# Shaping a nanobody against a DUF721 domain-containing protein

A tryptophan near the start of a helix is the landmark of this site on a DUF721 domain-containing protein. The helix continues through leucines and smaller residues, and a strand lies nearby.

Target sequence: MQGMRDLLKKELGRSLQGLSELDRLQAAWPVACGRQLAERARITAFESGTVQIEAEDNVWLAQLLSMRAMLEVELAKIAAVKLSGIHFYLKSFRGDR

Starting nanobody: EVQLLESGGGEVQPGGSLRLSCAASGFDFRYYVLSWYRQAPGKQREWVSTIDAGGKTAYAESVKGRFTISRDNAKNTLYLQMSSLRAEDTAVYYCAKINFSLGESGEVEEFEIYWGQGTLVTVKP

Every structure and binding outcome here is computed rather than measured. Numbering runs sequentially along each chain, without an antibody scheme.

In the starting model, that tryptophan, target Trp60, meets binder Trp47 in the framework and Ala58 in CDR2, the second of the variable loops. The long CDR3 loop covers target Leu61 and Leu65 and forms backbone hydrogen bonds with the strand. Each step mutates the reference, meaning the best design so far, which is initially the starting nanobody.

## Step 1: p.Leu102Glu

Binder Leu102, in CDR3, rests against target Phe93. Carrying p.Leu102Glu, the modelled complex appears as stable as the reference, and the mutation is set aside. The glutamate only grazes target Leu90, and binder Val108 loses contact with target Leu65. The leucine's contact with Phe93 therefore seems dispensable.

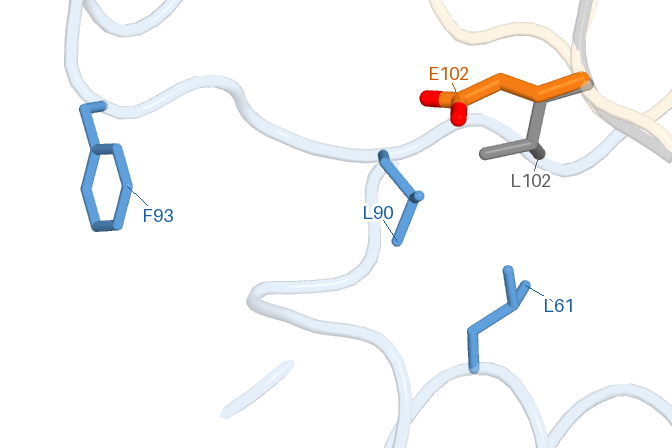
The p.Leu102Glu site, with the old side chain gray, the new one orange, and target Leu61, Leu90 and Phe93 blue. Dashes in these pictures mark polar contacts in a single prediction; the discussion ignores those that don't recur across predictions.

## Step 2: p.Tyr59Arg

Binder Tyr59, in CDR2, hydrogen-bonds through its backbone to target Gln36. The p.Tyr59Arg variant's predicted grip is no tighter or looser than before, so tyrosine stays. Arginine makes the same bond, although binder Glu61 parts from Gln36. A backbone interaction can survive a change of side chain, which probably explains the tolerance.

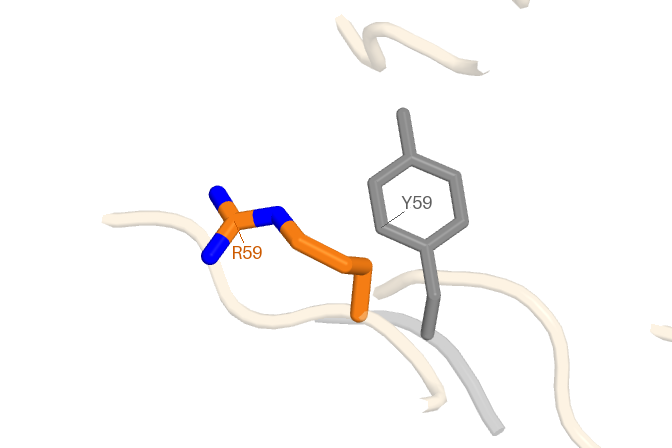
The p.Tyr59Arg site, with no target residue close enough to be drawn.

## Step 3: p.Val33Ala

Binder Val33, in CDR1, lightly brushes target Asn58 and Ala62. For this binder, p.Val33Ala is predicted to be binding-neutral, and it is not kept. The nanobody shifts on the target, leaving the alanine just within reach of target Asp23. Binder Glu61, Phe100 and Val108 lose their respective contacts with target Gln36, Asn58 and Leu65. The contacts do not explain why this carries no apparent cost.

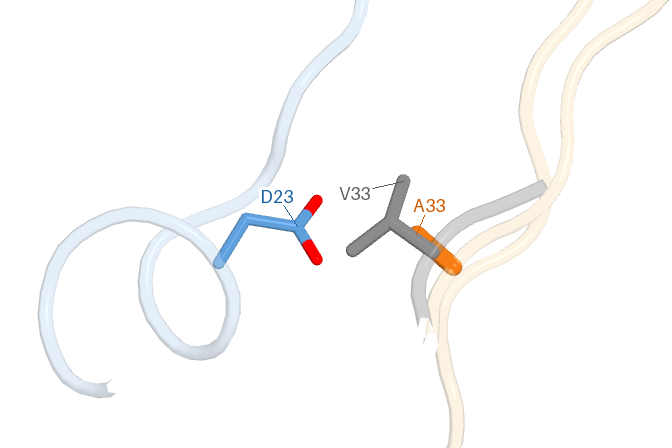
The p.Val33Ala site near target Asp23, with the old binder superimposed on the new placement.

## Step 4: p.Phe111Met

Binder Phe111, in CDR3, lies against target Leu65 and Arg68. With p.Phe111Met, the binder is expected to bind just as before, and the reference stands. Methionine gives up Arg68 but still covers Leu65, suggesting that a nonpolar side chain can serve here without an aromatic ring.

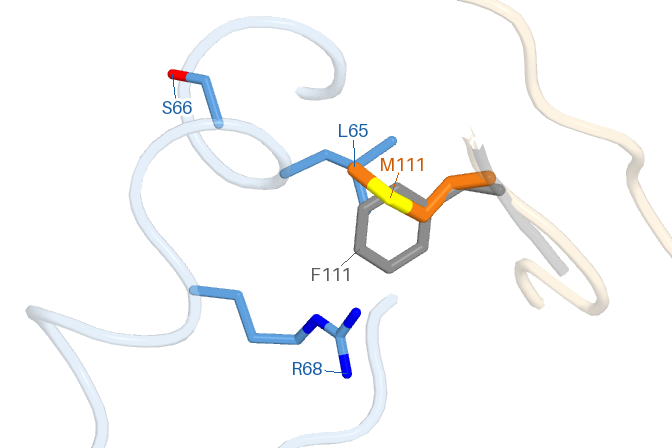
The p.Phe111Met site with target Leu65, Ser66 and Arg68.

## Step 5: p.Asp52Arg

Binder Asp52, in CDR2, sits against target Val59. Carrying p.Asp52Arg, the modelled complex appears less stable than the reference, so aspartate stays. The variant cannot be placed on the target with confidence, leaving its contacts unknown. Arginine's greater length or its opposite charge could be responsible.

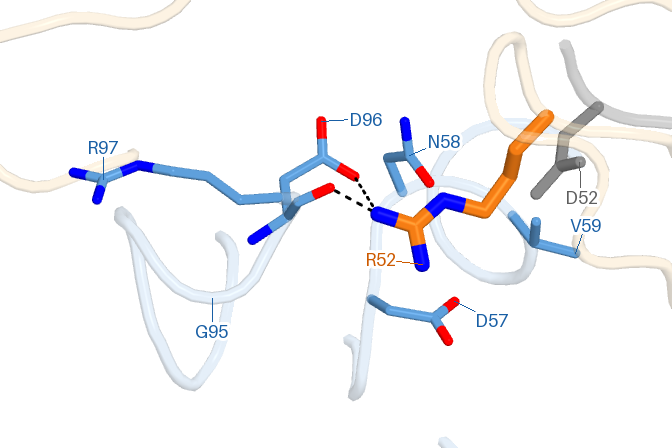
The p.Asp52Arg site with target residues including Asp57, Asn58, Val59 and Arg97.

## Step 6: p.Ile98Leu

Binder Ile98, early in CDR3, touches target Ala62 on the helix. The p.Ile98Leu variant's computed grip is neither tighter nor looser, and the reference is unchanged. Leucine scarcely reaches Ala62. Binder Phe111 trades target Arg68 for Ser66, and binder Glu61 loses target Gln36. Rearranging the same nonpolar volume apparently makes little net difference.

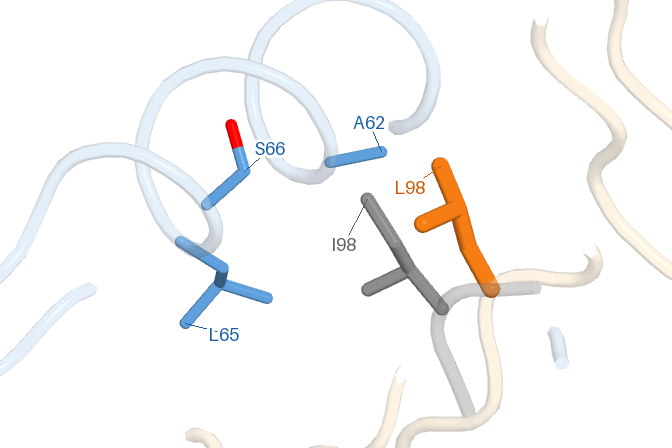
The p.Ile98Leu site with target Ala62, Leu65 and Ser66.

## Step 7: p.Val108Phe

Binder Val108, in CDR3, nestles among target Leu61, Leu65 and Phe88, while its backbone hydrogen-bonds to that of Phe88. For this binder, p.Val108Phe is predicted to hinder binding, and valine is retained. No reliable arrangement of the complex emerges. Plausibly the ring is too large for this hydrophobic space and disturbs the backbone pairing, which a β-branched valine suits well.

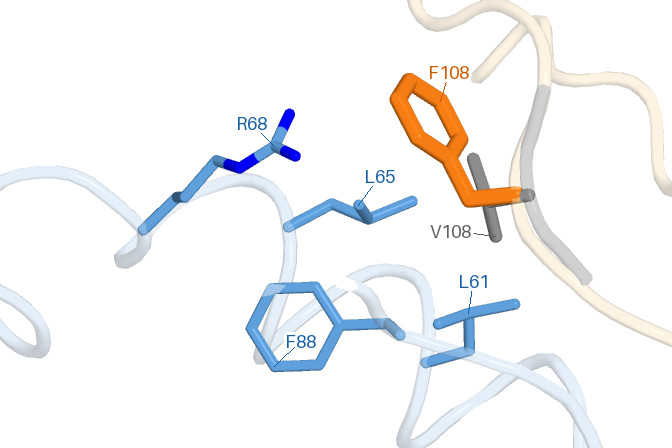
The p.Val108Phe site with target Leu61, Leu65, Arg68 and Phe88.

## Step 8: p.Ile98Phe

Binder Ile98, still in contact with target Ala62, now gives way to an aromatic residue. With p.Ile98Phe, the binder is expected to bind more avidly, and this variant becomes the reference. The ring meets both target Ala62 and Ser66. These small residues, a helical turn apart, probably leave a shallow surface that phenylalanine spans better than isoleucine or leucine.

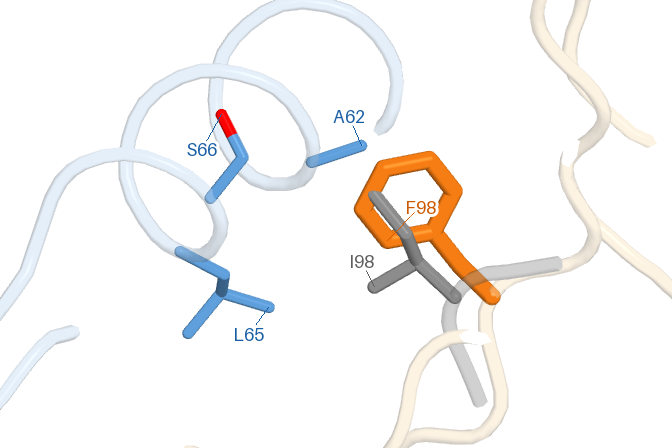
The p.Ile98Phe site with target Ala62, Leu65 and Ser66.

## Step 9: p.Phe100Ile

Binder Phe100, in CDR3, contacts target Asn58, Leu61 and Leu65. Carrying p.Phe100Ile, the modelled complex appears more stable than the reference, and the mutation is carried forward alongside Phe98. Isoleucine releases Asn58 but holds both leucines. A compact aliphatic group may fit them more comfortably, so touching more residues need not mean fitting better.

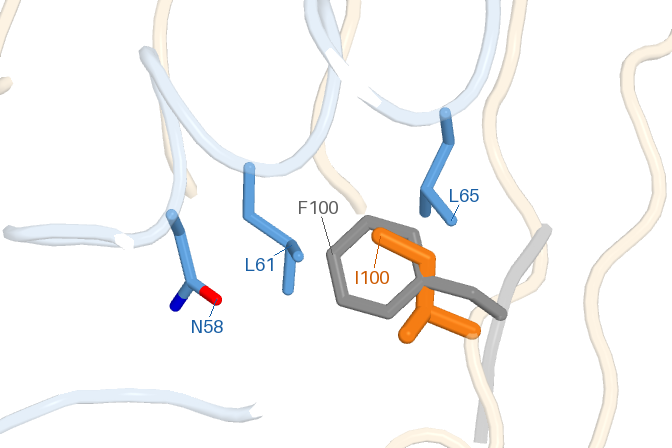
The p.Phe100Ile site with target Asn58, Leu61 and Leu65.

## Step 10: p.Gly103Arg

Binder Gly103, in CDR3, makes only glancing contact with target Phe93. The p.Gly103Arg variant's predicted grip is no different from before, so glycine stays. Arginine finds no lasting partner on the target and probably points into solvent.

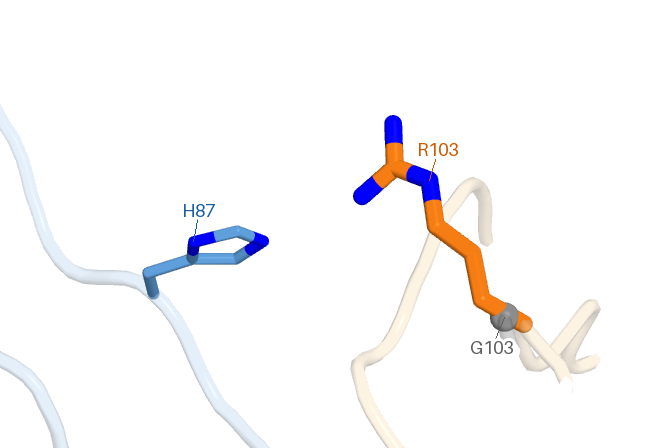
The p.Gly103Arg site with target His87.

## Step 11: p.Thr50Met

Binder Thr50, in CDR2, leans on target Val59. For this binder, p.Thr50Met hinders predicted binding and is dropped. Methionine reaches target Val59, Ala62 and Gln63, while binder Ile100 gains target Ala62 and binder Val108 gains target Leu65. However, binder Tyr37 loses its hydrogen bond to target Gln63 and its packing against Ser66, and binder Phe111 loses target Arg68. The longer side chain seems to make room for itself at the expense of more useful interactions.

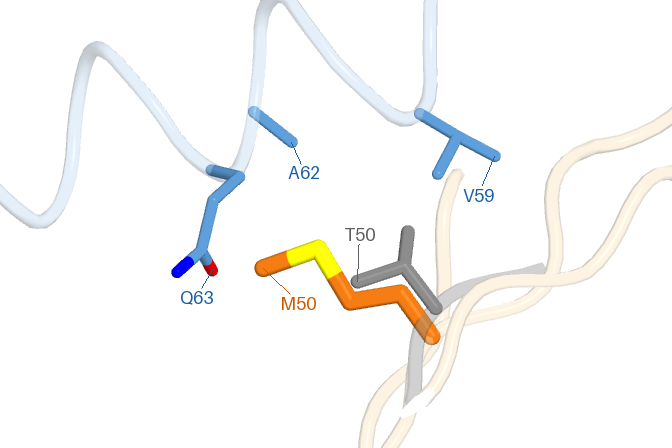
The p.Thr50Met site with target Val59, Ala62 and Gln63.

## Step 12: p.Gly103Asp

Binder Gly103, at the fringe of target Phe93, now takes a negative charge. With p.Gly103Asp, the binder is expected to bind much as before, and the reference holds. Aspartate has no persistent target contact, though binder Glu107 gains a hydrogen bond to target His87. Tolerance of either charge suggests that this position lies outside the working interface.

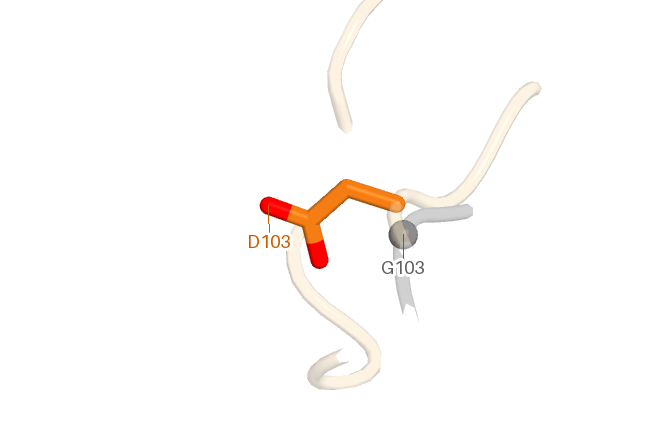
The p.Gly103Asp site, with no target residue near enough to be drawn.

## Step 13: p.Phe111Gln

Binder Phe111, lying across target Leu65 and Arg68, is exchanged for a polar amide. Carrying p.Phe111Gln, the modelled complex appears less stable than the reference, so phenylalanine remains. Glutamine touches Leu65 and hydrogen-bonds to Arg68, and binder Leu102 gains target Leu90. Since the similarly sized methionine is tolerated, polarity is the likely problem: the new bond may not repay the loss of hydrophobic cover over Leu65.

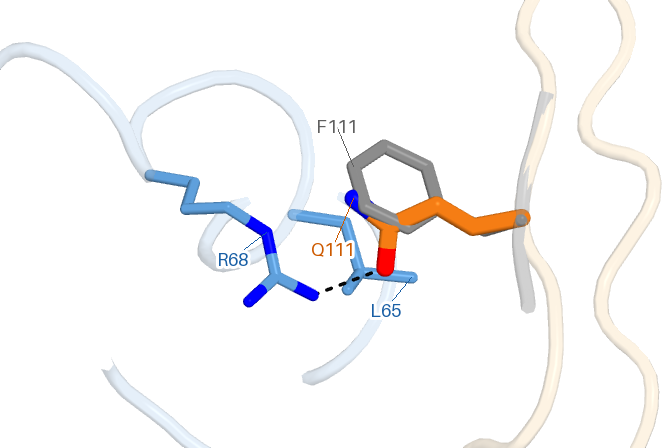
The p.Phe111Gln site with target Leu65 and Arg68.

## Step 14: p.Glu107Arg

In the current reference, binder Glu107 of CDR3 only skims target Phe88 and Tyr89. The p.Glu107Arg variant's predicted grip is tighter than before, making it the new reference. Arginine lies against target His87 and Tyr89, which project from the same face of the strand. Its long chain and flat, positive guanidinium group often pair well with aromatic rings, a likely source of the gain.

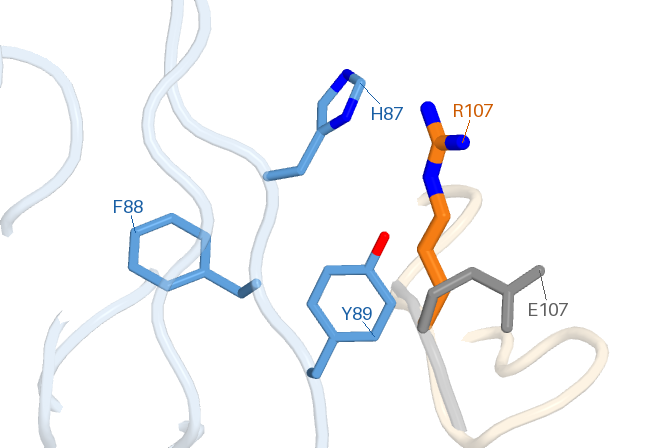
The p.Glu107Arg site with target His87, Phe88 and Tyr89.

## Step 15: p.Tyr31Asp

Binder Tyr31, in CDR1, has no consistent contact with the target. For this binder, p.Tyr31Asp is predicted to help binding, and it joins the reference. Aspartate comes into faint contact with target Arg97, and binder Val108 regains target Leu65. Attraction between opposite charges may contribute, but no salt bridge appears and the contacts leave the cause uncertain.

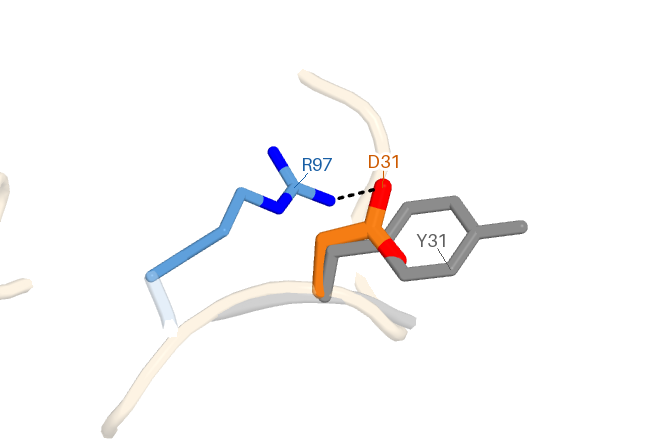
The p.Tyr31Asp site with target Arg97.

## Step 16: p.Asp52Met

Binder Asp52, still against target Val59, is replaced by an uncharged, nonpolar residue. With p.Asp52Met, the binder is expected to bind far less avidly, and the mutation is rejected. Methionine touches target Asp57 as well as Val59, so lost contact does not explain the large drop. Both methionine and arginine add length and remove a negative charge, suggesting that shortness, acidity or both matter here.

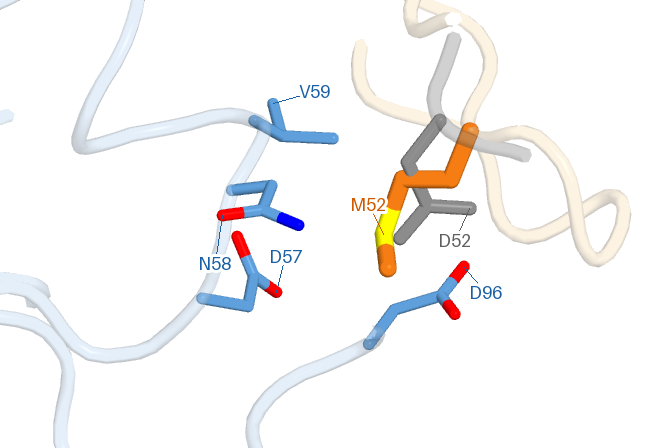
The p.Asp52Met site with target Asp57, Asn58, Val59 and Asp96.

## The design with p.Tyr31Asp + p.Ile98Phe + p.Phe100Ile + p.Glu107Arg

The best design overall is the reference established in step 15. It is predicted to bind far better than the starting nanobody, and its interface is modelled with confidence.

Final sequence: EVQLLESGGGEVQPGGSLRLSCAASGFDFRDYVLSWYRQAPGKQREWVSTIDAGGKTAYAESVKGRFTISRDNAKNTLYLQMSSLRAEDTAVYYCAKFNISLGESGRVEEFEIYWGQGTLVTVKP

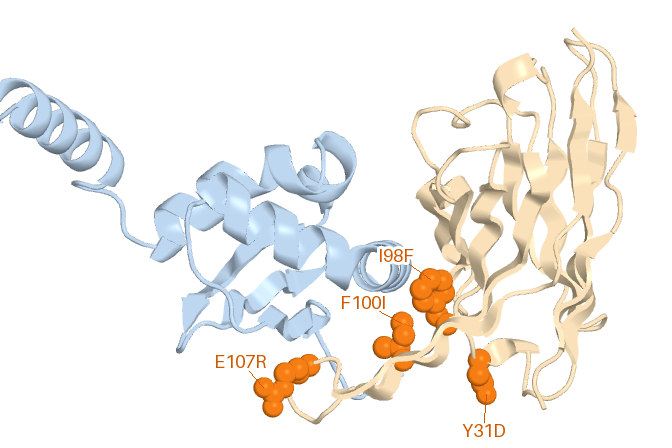
The whole final complex, with the target pale blue, the binder pale orange and the side chains that differ from the start as orange spheres.

## What this target wants from a binder

The predictions favor a CDR3 that covers the target helix with nonpolar side chains of matched size. Binder position 98 does best with an aromatic ring over target Ala62 and Ser66, whereas the compact, branched Ile100 and Val108 are preferred to phenylalanine against target Leu61 and Leu65. Binder position 111 accepts phenylalanine or methionine. Along the strand, binder Gly106 and Val108 pair through their backbones with target Leu90 and Phe88, and arginine is favored at binder position 107, beside target His87 and Tyr89.

Near target Val59, the models prefer the binder's short, polar Thr50 and Asp52. Aspartate is also favored at binder position 31, for less certain reasons. The final interface includes binder Trp47 and Ala58 against target Trp60, binder Tyr37 hydrogen-bonded to target Gln63 and Ser66, and a salt bridge from binder Lys56 to target Asp57, although no step mutates these residues.

Binder positions 33, 59, 102 and 103 tolerate the substitutions tried, without predicted benefit. The predictions argue against long side chains at binder positions 50 and especially 52, a bulky ring at 108, and a polar amide at 111.